# Reviewing a minibinder against a Fur family regulator

The binder covered a patch near the N-terminus of the target, a Fur family transcriptional regulator from Cytophagales. That surface consisted of two helices and their neighboring loops, with basic residues on one side, acidic residues on the other and an exposed tyrosine. All complexes were modeled, so every structure and binding outcome here is a prediction, not a measurement.

Target sequence: MLVYSELRQMLKDHGLRVTDCRLDVLSIFKASKHALTSRHLEDELTGYDRVTLFRTLNSFIENGVVHKIPDDSGIARYGICDEQCAPKDHHHDHVHFKCTDCGHVDCLPNYSVPHMDIPGYLIHETKMIMNGLCKSCYSK

Starting binder, 73 residues: SDDPTDREIEALFDALDDLLKALGDPRVREVALRRAARVMEILERARERGRLSPTRRAEFASLKREIAERARQ

A model of the two together, with the target as the first chain:
Amino acid sequence: MLVYSELRQMLKDHGLRVTDCRLDVLSIFKASKHALTSRHLEDELTGYDRVTLFRTLNSFIENGVVHKIPDDSGIARYGICDEQCAPKDHHHDHVHFKCTDCGHVDCLPNYSVPHMDIPGYLIHETKMIMNGLCKSCYSK
Amino acid sequence: SDDPTDREIEALFDALDDLLKALGDPRVREVALRRAARVMEILERARERGRLSPTRRAEFASLKREIAERARQ
Repeated sequence: MLVYSELRQMLKDHGLRVTDCRLDVLSIFKASKHALTSRHLEDELTGYDRVTLFRTLNSFIENGVVHKIPDDSGIARYGICDEQCAPKDHHHDHVHFKCTDCGHVDCLPNYSVPHMDIPGYLIHETKMIMNGLCKSCYSK
Repeated sequence: SDDPTDREIEALFDALDDLLKALGDPRVREVALRRAARVMEILERARERGRLSPTRRAEFASLKREIAERARQ
């Protein structure tokens, strides 16, 4: 069940005025267990043109509502940011998991990317994605 | 005209959201419930007159459920 007061609060917390399109896009992200593509948004939200959805998605990325997930497939995926993703920091040091069978990508916020101190290097960020079988595909 | 503008509808949703949060404070709970009822009445008339988009109708239904739930506490 969608809780619109939560959606509104997420937008306000990230400095975004509440609009129909922002509520609709955010509701799709909140209802999904997996990272989404822009095409998924277009398919679900046929009442908006592609440009409007793209602008909304970019605004969410810029303001830390969603983050772009690292992937080498050429298909960009986006996930809801954790509480750690403040608008100014855009900090996304958490683990992602890509299922090699179904292709879904999950954010695993309860698992931390290992911290490393490498002498002579200043590390600005660490990105970690694991490839394997998701729970559903592994149990088949 | 007689119907609320889009800006006024947005302000009414903002007010309803603020009042929902105010229900968590027992010092103002009764006042917040009365004010929320008045705002919901205005939004219900707007809904009946076709003034709420599909998105705003879903939002209104959600906020009404939340307020009713907290009113039972």

The binder approached through helix 1, helix 3 and the loop before helix 3. Each trial edited the reference, the best design up to that point, and was compared with it. Edited residues always belong to the binder.

## Helix 3 and the target's Y4, R8 and D20

Trial 1 made E59→Y + R65→Q, and in silico affinity fell far below the reference. Both sites lay in helix 3. E59 had rested against target Y4 and formed a salt bridge with target R8, while R65 only grazed target M1 and L2. The variant had no reliable pose. Losing the charge pair was a plausible cause, though the edits were not separated.

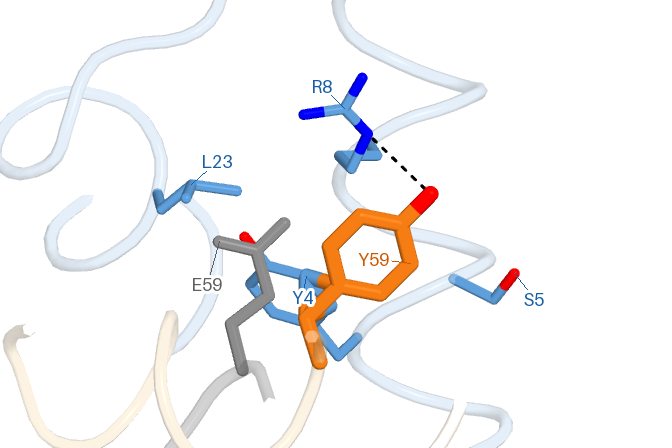
E59→Y near target Y4, S5, R8 and L23, with the old side chain gray, the new one orange and the target's residues blue. Dashes in these pictures mark polar contacts in a single prediction; the description keeps to bonds found in a majority of the models.

In trial 2, E10→N + T55→V appeared to leave the modeled binder no better or worse at binding. In helix 1, N10 gave up a salt bridge with target R17 and merely brushed target R8 and V18. In helix 3, V55 kept threonine's packing against target D20, L23 and D24 but lacked the hydroxyl to hydrogen-bond with D24. Binder R56 gained packing against target L23, while binder D17 lost its contacts with target R8 and K12. Gains may have offset losses, and the reference stayed.

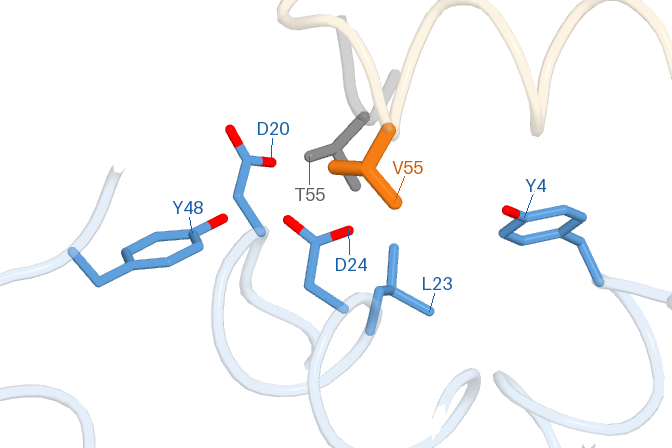
T55→V beside target D20, L23 and D24.

Trial 3, L20→R + T55→E, was predicted to be highly detrimental to binding. Binder L20, in helix 1, had only skimmed target S5. No dependable complex emerged, but a glutamate at 55 would have faced the target's acidic D20 and D24, so repulsion was a reasonable suspect.

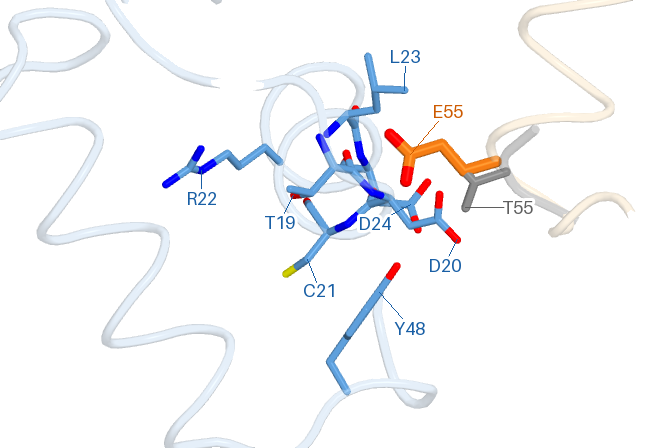
T55→E laid onto the earlier design's pose, near target D20, L23 and D24.

Trial 4 combined R56→Y + E59→D, and computed affinity declined sharply. R56, in helix 3, had formed a salt bridge with target D20 despite lying near the like-charged target R8. Tyrosine removed that charge, and aspartate shortened the reach from 59 toward R8. Either could explain why the model found no convincing pose.

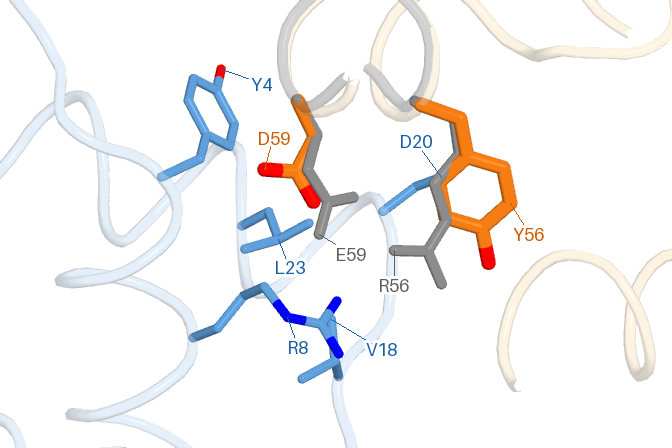
R56→Y + E59→D laid onto the earlier design's pose, near target Y4, R8 and D20.

In trial 5, E59→V alone appeared to leave the modeled binder worse at binding. Its placement became uncertain. Valine has neither glutamate's length nor its charge, suggesting that lying along target Y4 while reaching target R8 mattered.

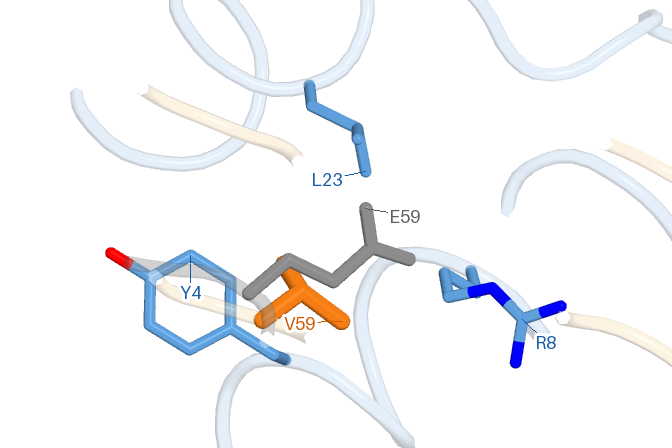
E59→V among target Y4, R8 and L23.

## Contacts along the target's first helix

Trial 6, K21→R, was predicted to be very harmful to binding. K21, in helix 1, had hydrogen-bonded to target Q9 and sat close to the positive target K12. Arginine kept the charge and could also donate hydrogen bonds, yet gave no reliable pose. The contacts did not explain so large a loss.

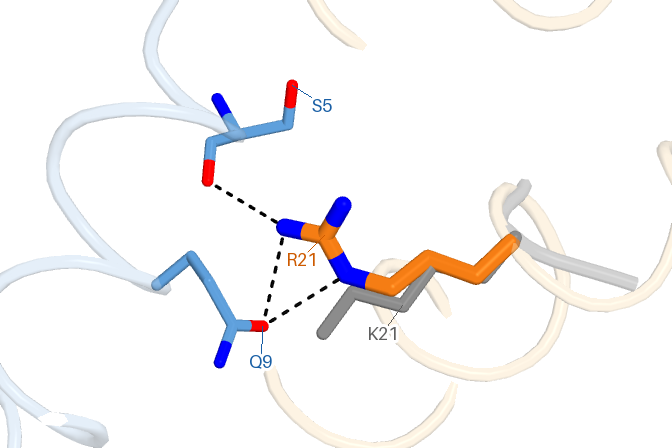
K21→R beside target S5 and Q9.

Trial 7 made D14→S + E59→K, and in silico affinity dropped steeply. D14, in helix 1, and E59 had both formed salt bridges with target R8. Neutralizing one and reversing the other probably made the binder a poor match for that arginine, and no trustworthy complex was found.

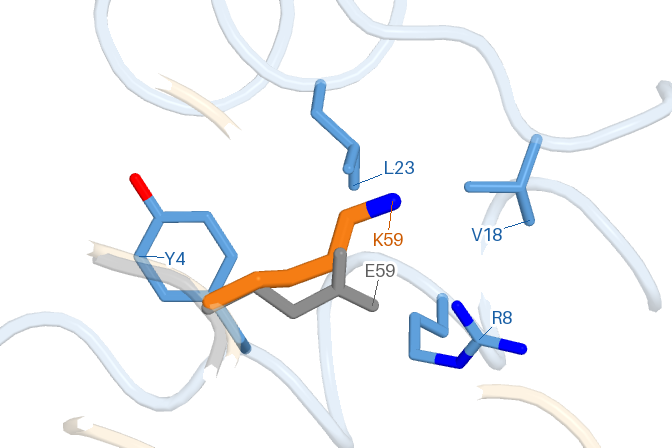
E59→K laid onto the earlier design's pose, near target Y4 and R8.

In trial 8, A58→L + E59→Y appeared to leave the modeled binder much worse at binding. These helix 3 neighbors had both leaned on target Y4, and the bulkier pair could not be placed with confidence. Because the bridge to target R8 was again removed, the trial said little about leucine itself.

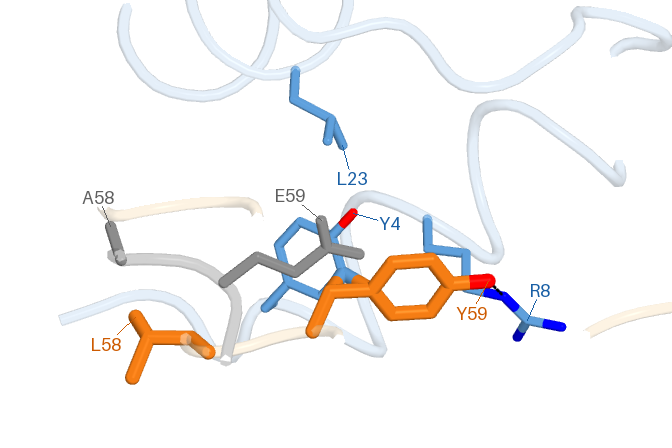
A58→L + E59→Y near target Y4, R8 and L23.

Trial 9, E10→N + A58→R, was predicted to be strongly beneficial for binding. N10 again lost the salt bridge with target R17 and only grazed target V18. R58 kept alanine's contact with target Y4 and added a salt bridge with target D24, a pairing suited to arginine's long chain and charged tip. That bridge was the likelier source of the gain, although the edits came together. Both were carried into the new reference.

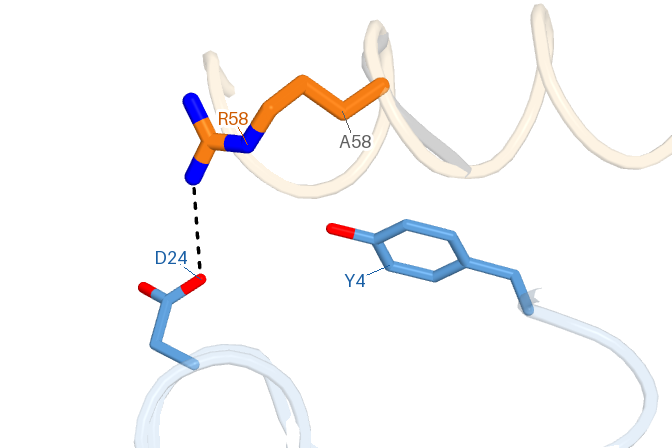
A58→R beside target Y4 and D24.

Trial 10 made D17→N + E59→R, and computed affinity fell far below the new reference. Binder D17, in helix 1, had lain against target R8 and formed salt bridges with R8 and K12. Asparagine dropped that charge, while arginine at 59 would have brought positive charge toward R8, a likely source of repulsion. The pose was unresolved.

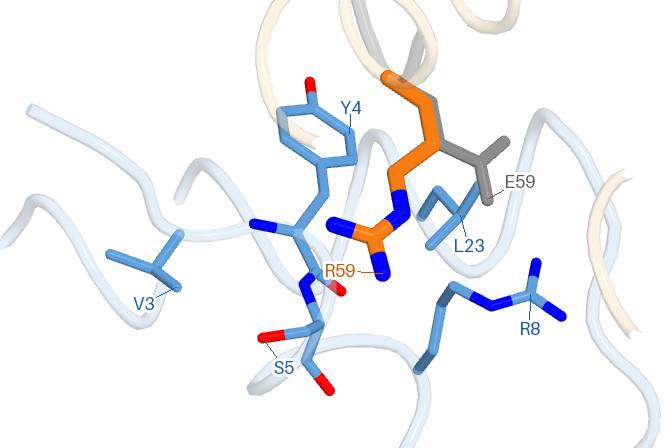
E59→R laid onto the earlier design's pose, near target Y4, S5 and R8.

## The acidic and basic sides of the site

In trial 11, R58→Q appeared to leave the modeled binder far worse at binding. Glutamine still lay against target Y4 and even hydrogen-bonded to it, but the salt bridge with target D24 was gone. This single edit supported the inference that the charge pair was arginine's main contribution.

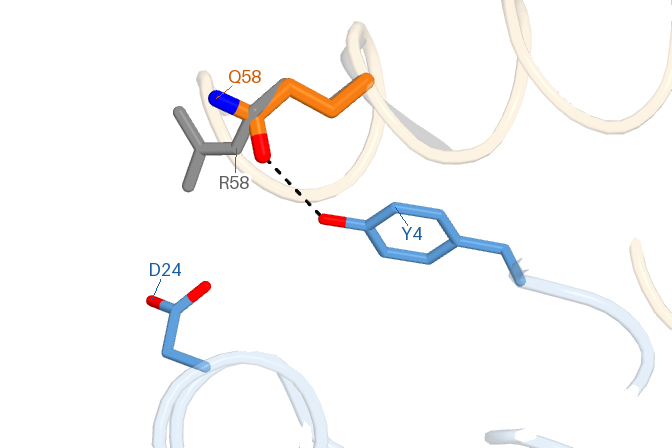
R58→Q beside target Y4 and D24.

Trial 12, D14→Y + E66→M, was predicted to damage binding severely. In this reference D14 bridged target R8 and K12. E66, in helix 3, rested on target V3 and hydrogen-bonded to the side chain and backbone of target S5. Both replacements removed a carboxylate from polar partners, which may explain the lack of a credible pose.

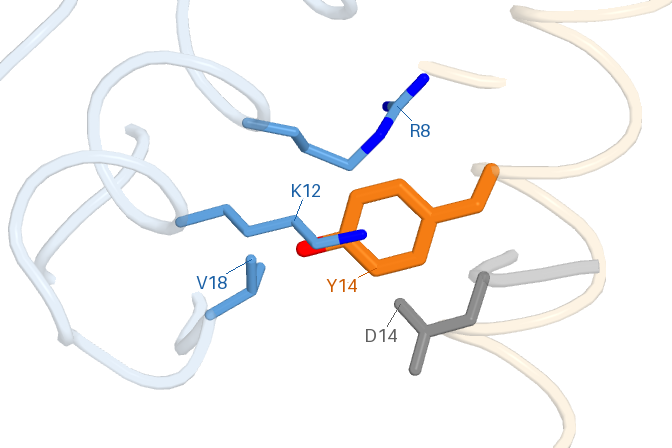
D14→Y near target R8, K12 and V18.

Trial 13 made R56→W, and in silico affinity declined sharply, with no reliable pose. Tryptophan removed the like charge near target R8, but also the salt bridge with target D20. The bridge seemed to outweigh any repulsion, though the ring's bulk may also have interfered.

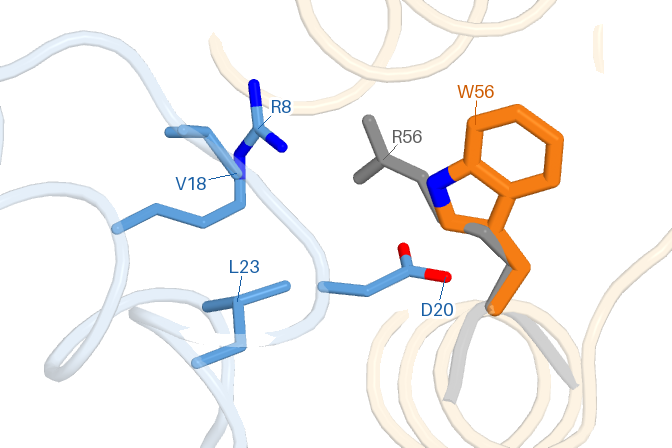
R56→W laid onto the earlier design's pose, near target R8, V18, D20 and L23.

In trial 14, F13→L + S53→E appeared to leave the modeled binder much worse at binding. F13, in helix 1, had made only glancing contact with target R8, while S53, in the loop, hydrogen-bonded to target D20. The variant could not be placed reliably. Glutamate would have replaced that donor with an acid facing an acid, though the leucine's share remained unknown.

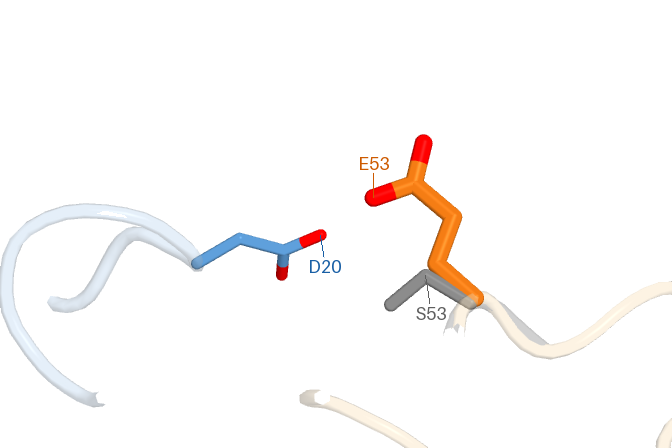
S53→E laid onto the earlier design's pose, beside target D20.

Trial 15, D17→V, was predicted to be beneficial for binding. Valine gave up aspartate's packing on target R8 and its salt bridges with R8 and K12, and settled against target S5. Binder F13 now lay against R8, binder N10 hydrogen-bonded to R8 and the backbone of target V18, and binder K21 was no longer close to K12. A small nonpolar residue seemed to let helix 1 seat better, even at the cost of charge pairs. The edit was kept in the new reference.

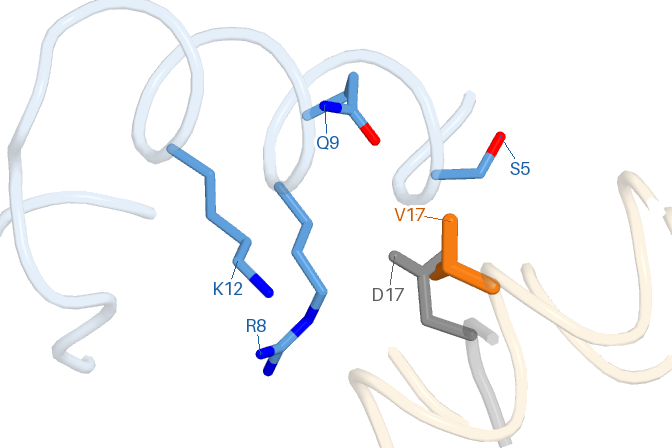
D17→V among target S5, R8, Q9 and K12.

## Helix 3 and the target's backbone

Trial 16 made R56→K + E66→R, and computed affinity fell far below the reference. By then R56 also hydrogen-bonded to the backbone of target V18 and lay against target L23. Lysine lost both contacts, while keeping the bridge to target D20 and the proximity to target R8. R66 still hydrogen-bonded to target S5 but lost the packing on target V3 and the bonds to the backbone of Y4 and S5, whose amides suit an acceptor such as glutamate. Binder S62 shifted its backbone bond from target Y4 to L2, and binder R58 gained a hydrogen bond to Y4. Either edit could have driven the decline.

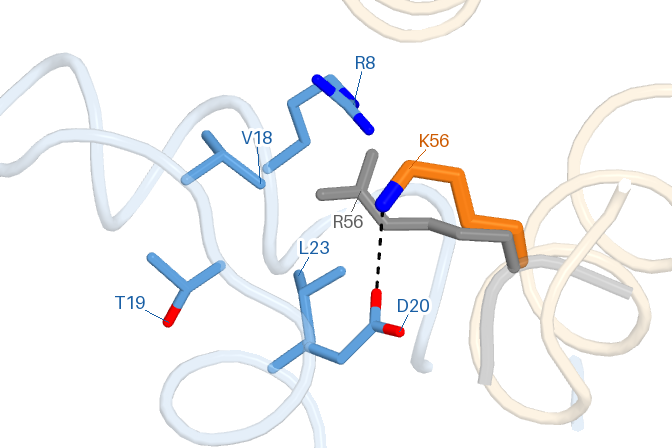
R56→K near target R8, V18, D20 and L23.

In trial 17, R56→T appeared to leave the modeled binder far worse at binding, without a dependable pose. Short, neutral threonine could hardly have spanned target V18, D20 and L23. All the replacements tried here were consistent with a need for arginine's reach, charge and hydrogen-bond donors together.

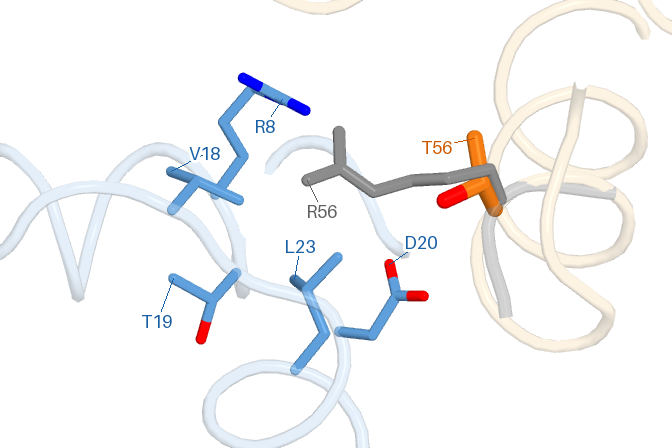
R56→T laid onto the earlier design's pose, near target R8, V18, D20 and L23.

Trial 18, F13→G + S62→R, was predicted to be highly detrimental to binding. Glycine removed the ring resting on target R8 and may have weakened helix 1. S62, in helix 3, had fitted against target Y4 and hydrogen-bonded to its backbone, where arginine might have been too large. No convincing complex was obtained.

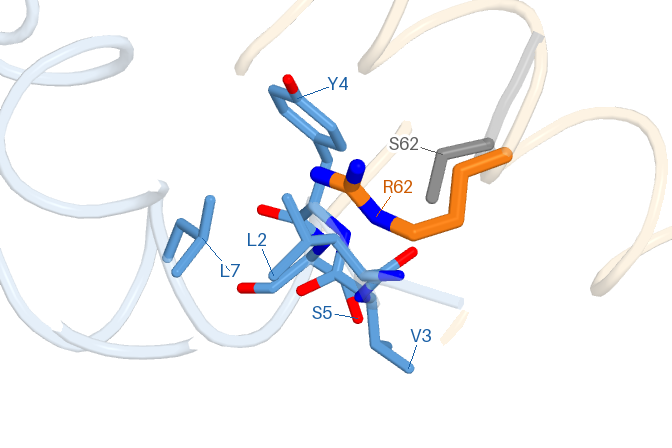
S62→R laid onto the earlier design's pose, near target L2, V3, Y4 and S5.

Trial 19 made R58→M + E59→A, and in silico affinity dropped steeply. Both original residues had lain against target Y4, with R58 bridging to target D24 and E59 to target R8. Neither nonpolar replacement could form those salt bridges, which probably explained the uncertain pose.

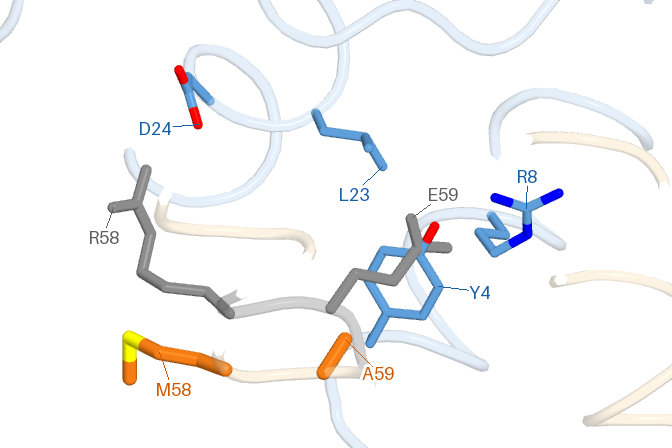
R58→M + E59→A near target Y4, R8, L23 and D24.

## What the target favors

The best design carried E10→N + D17→V + A58→R. It was predicted to bind far better than the starting binder, and its interface was modeled with confidence.

Final sequence: SDDPTDREINALFDALVDLLKALGDPRVREVALRRAARVMEILERARERGRLSPTRRREFASLKREIAERARQ

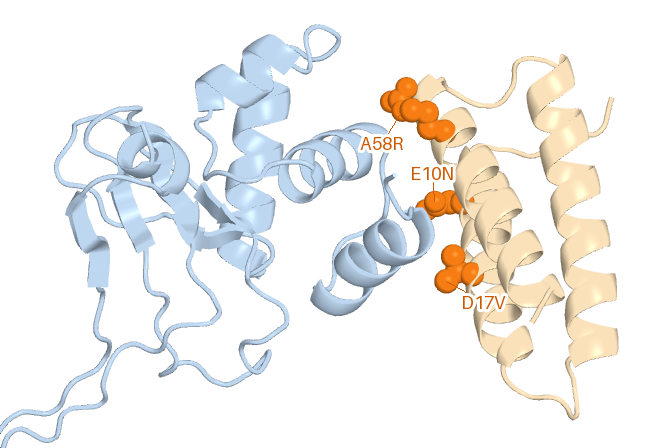
The whole final complex, with the target pale blue, the binder pale orange and the side chains that differ from the start as orange spheres.

The predictions favored long, charged side chains on helix 3 that both packed and paired: binder R56 with target D20, V18 and L23, binder R58 with target Y4 and D24, and binder E59 with target Y4 and R8. On helix 1 they favored a small nonpolar residue at 17, against target S5, and lysine over arginine at 21, facing target Q9.

Other preferences were less certain because they came from paired edits. The best design held binder N10, F13 and D14 around target R8, small binder residues S53 and T55 against the acidic side, and binder S62 and E66 along the target's N-terminal backbone. Valine appeared tolerable at 55.

The predictions argued against acids facing target D20 and D24, positive charge at binder position 59, and replacing R56, R58 or E59. Salt bridges were not equally valuable, however: those made by the starting binder's E10 and D17 were absent from the design predicted to bind best.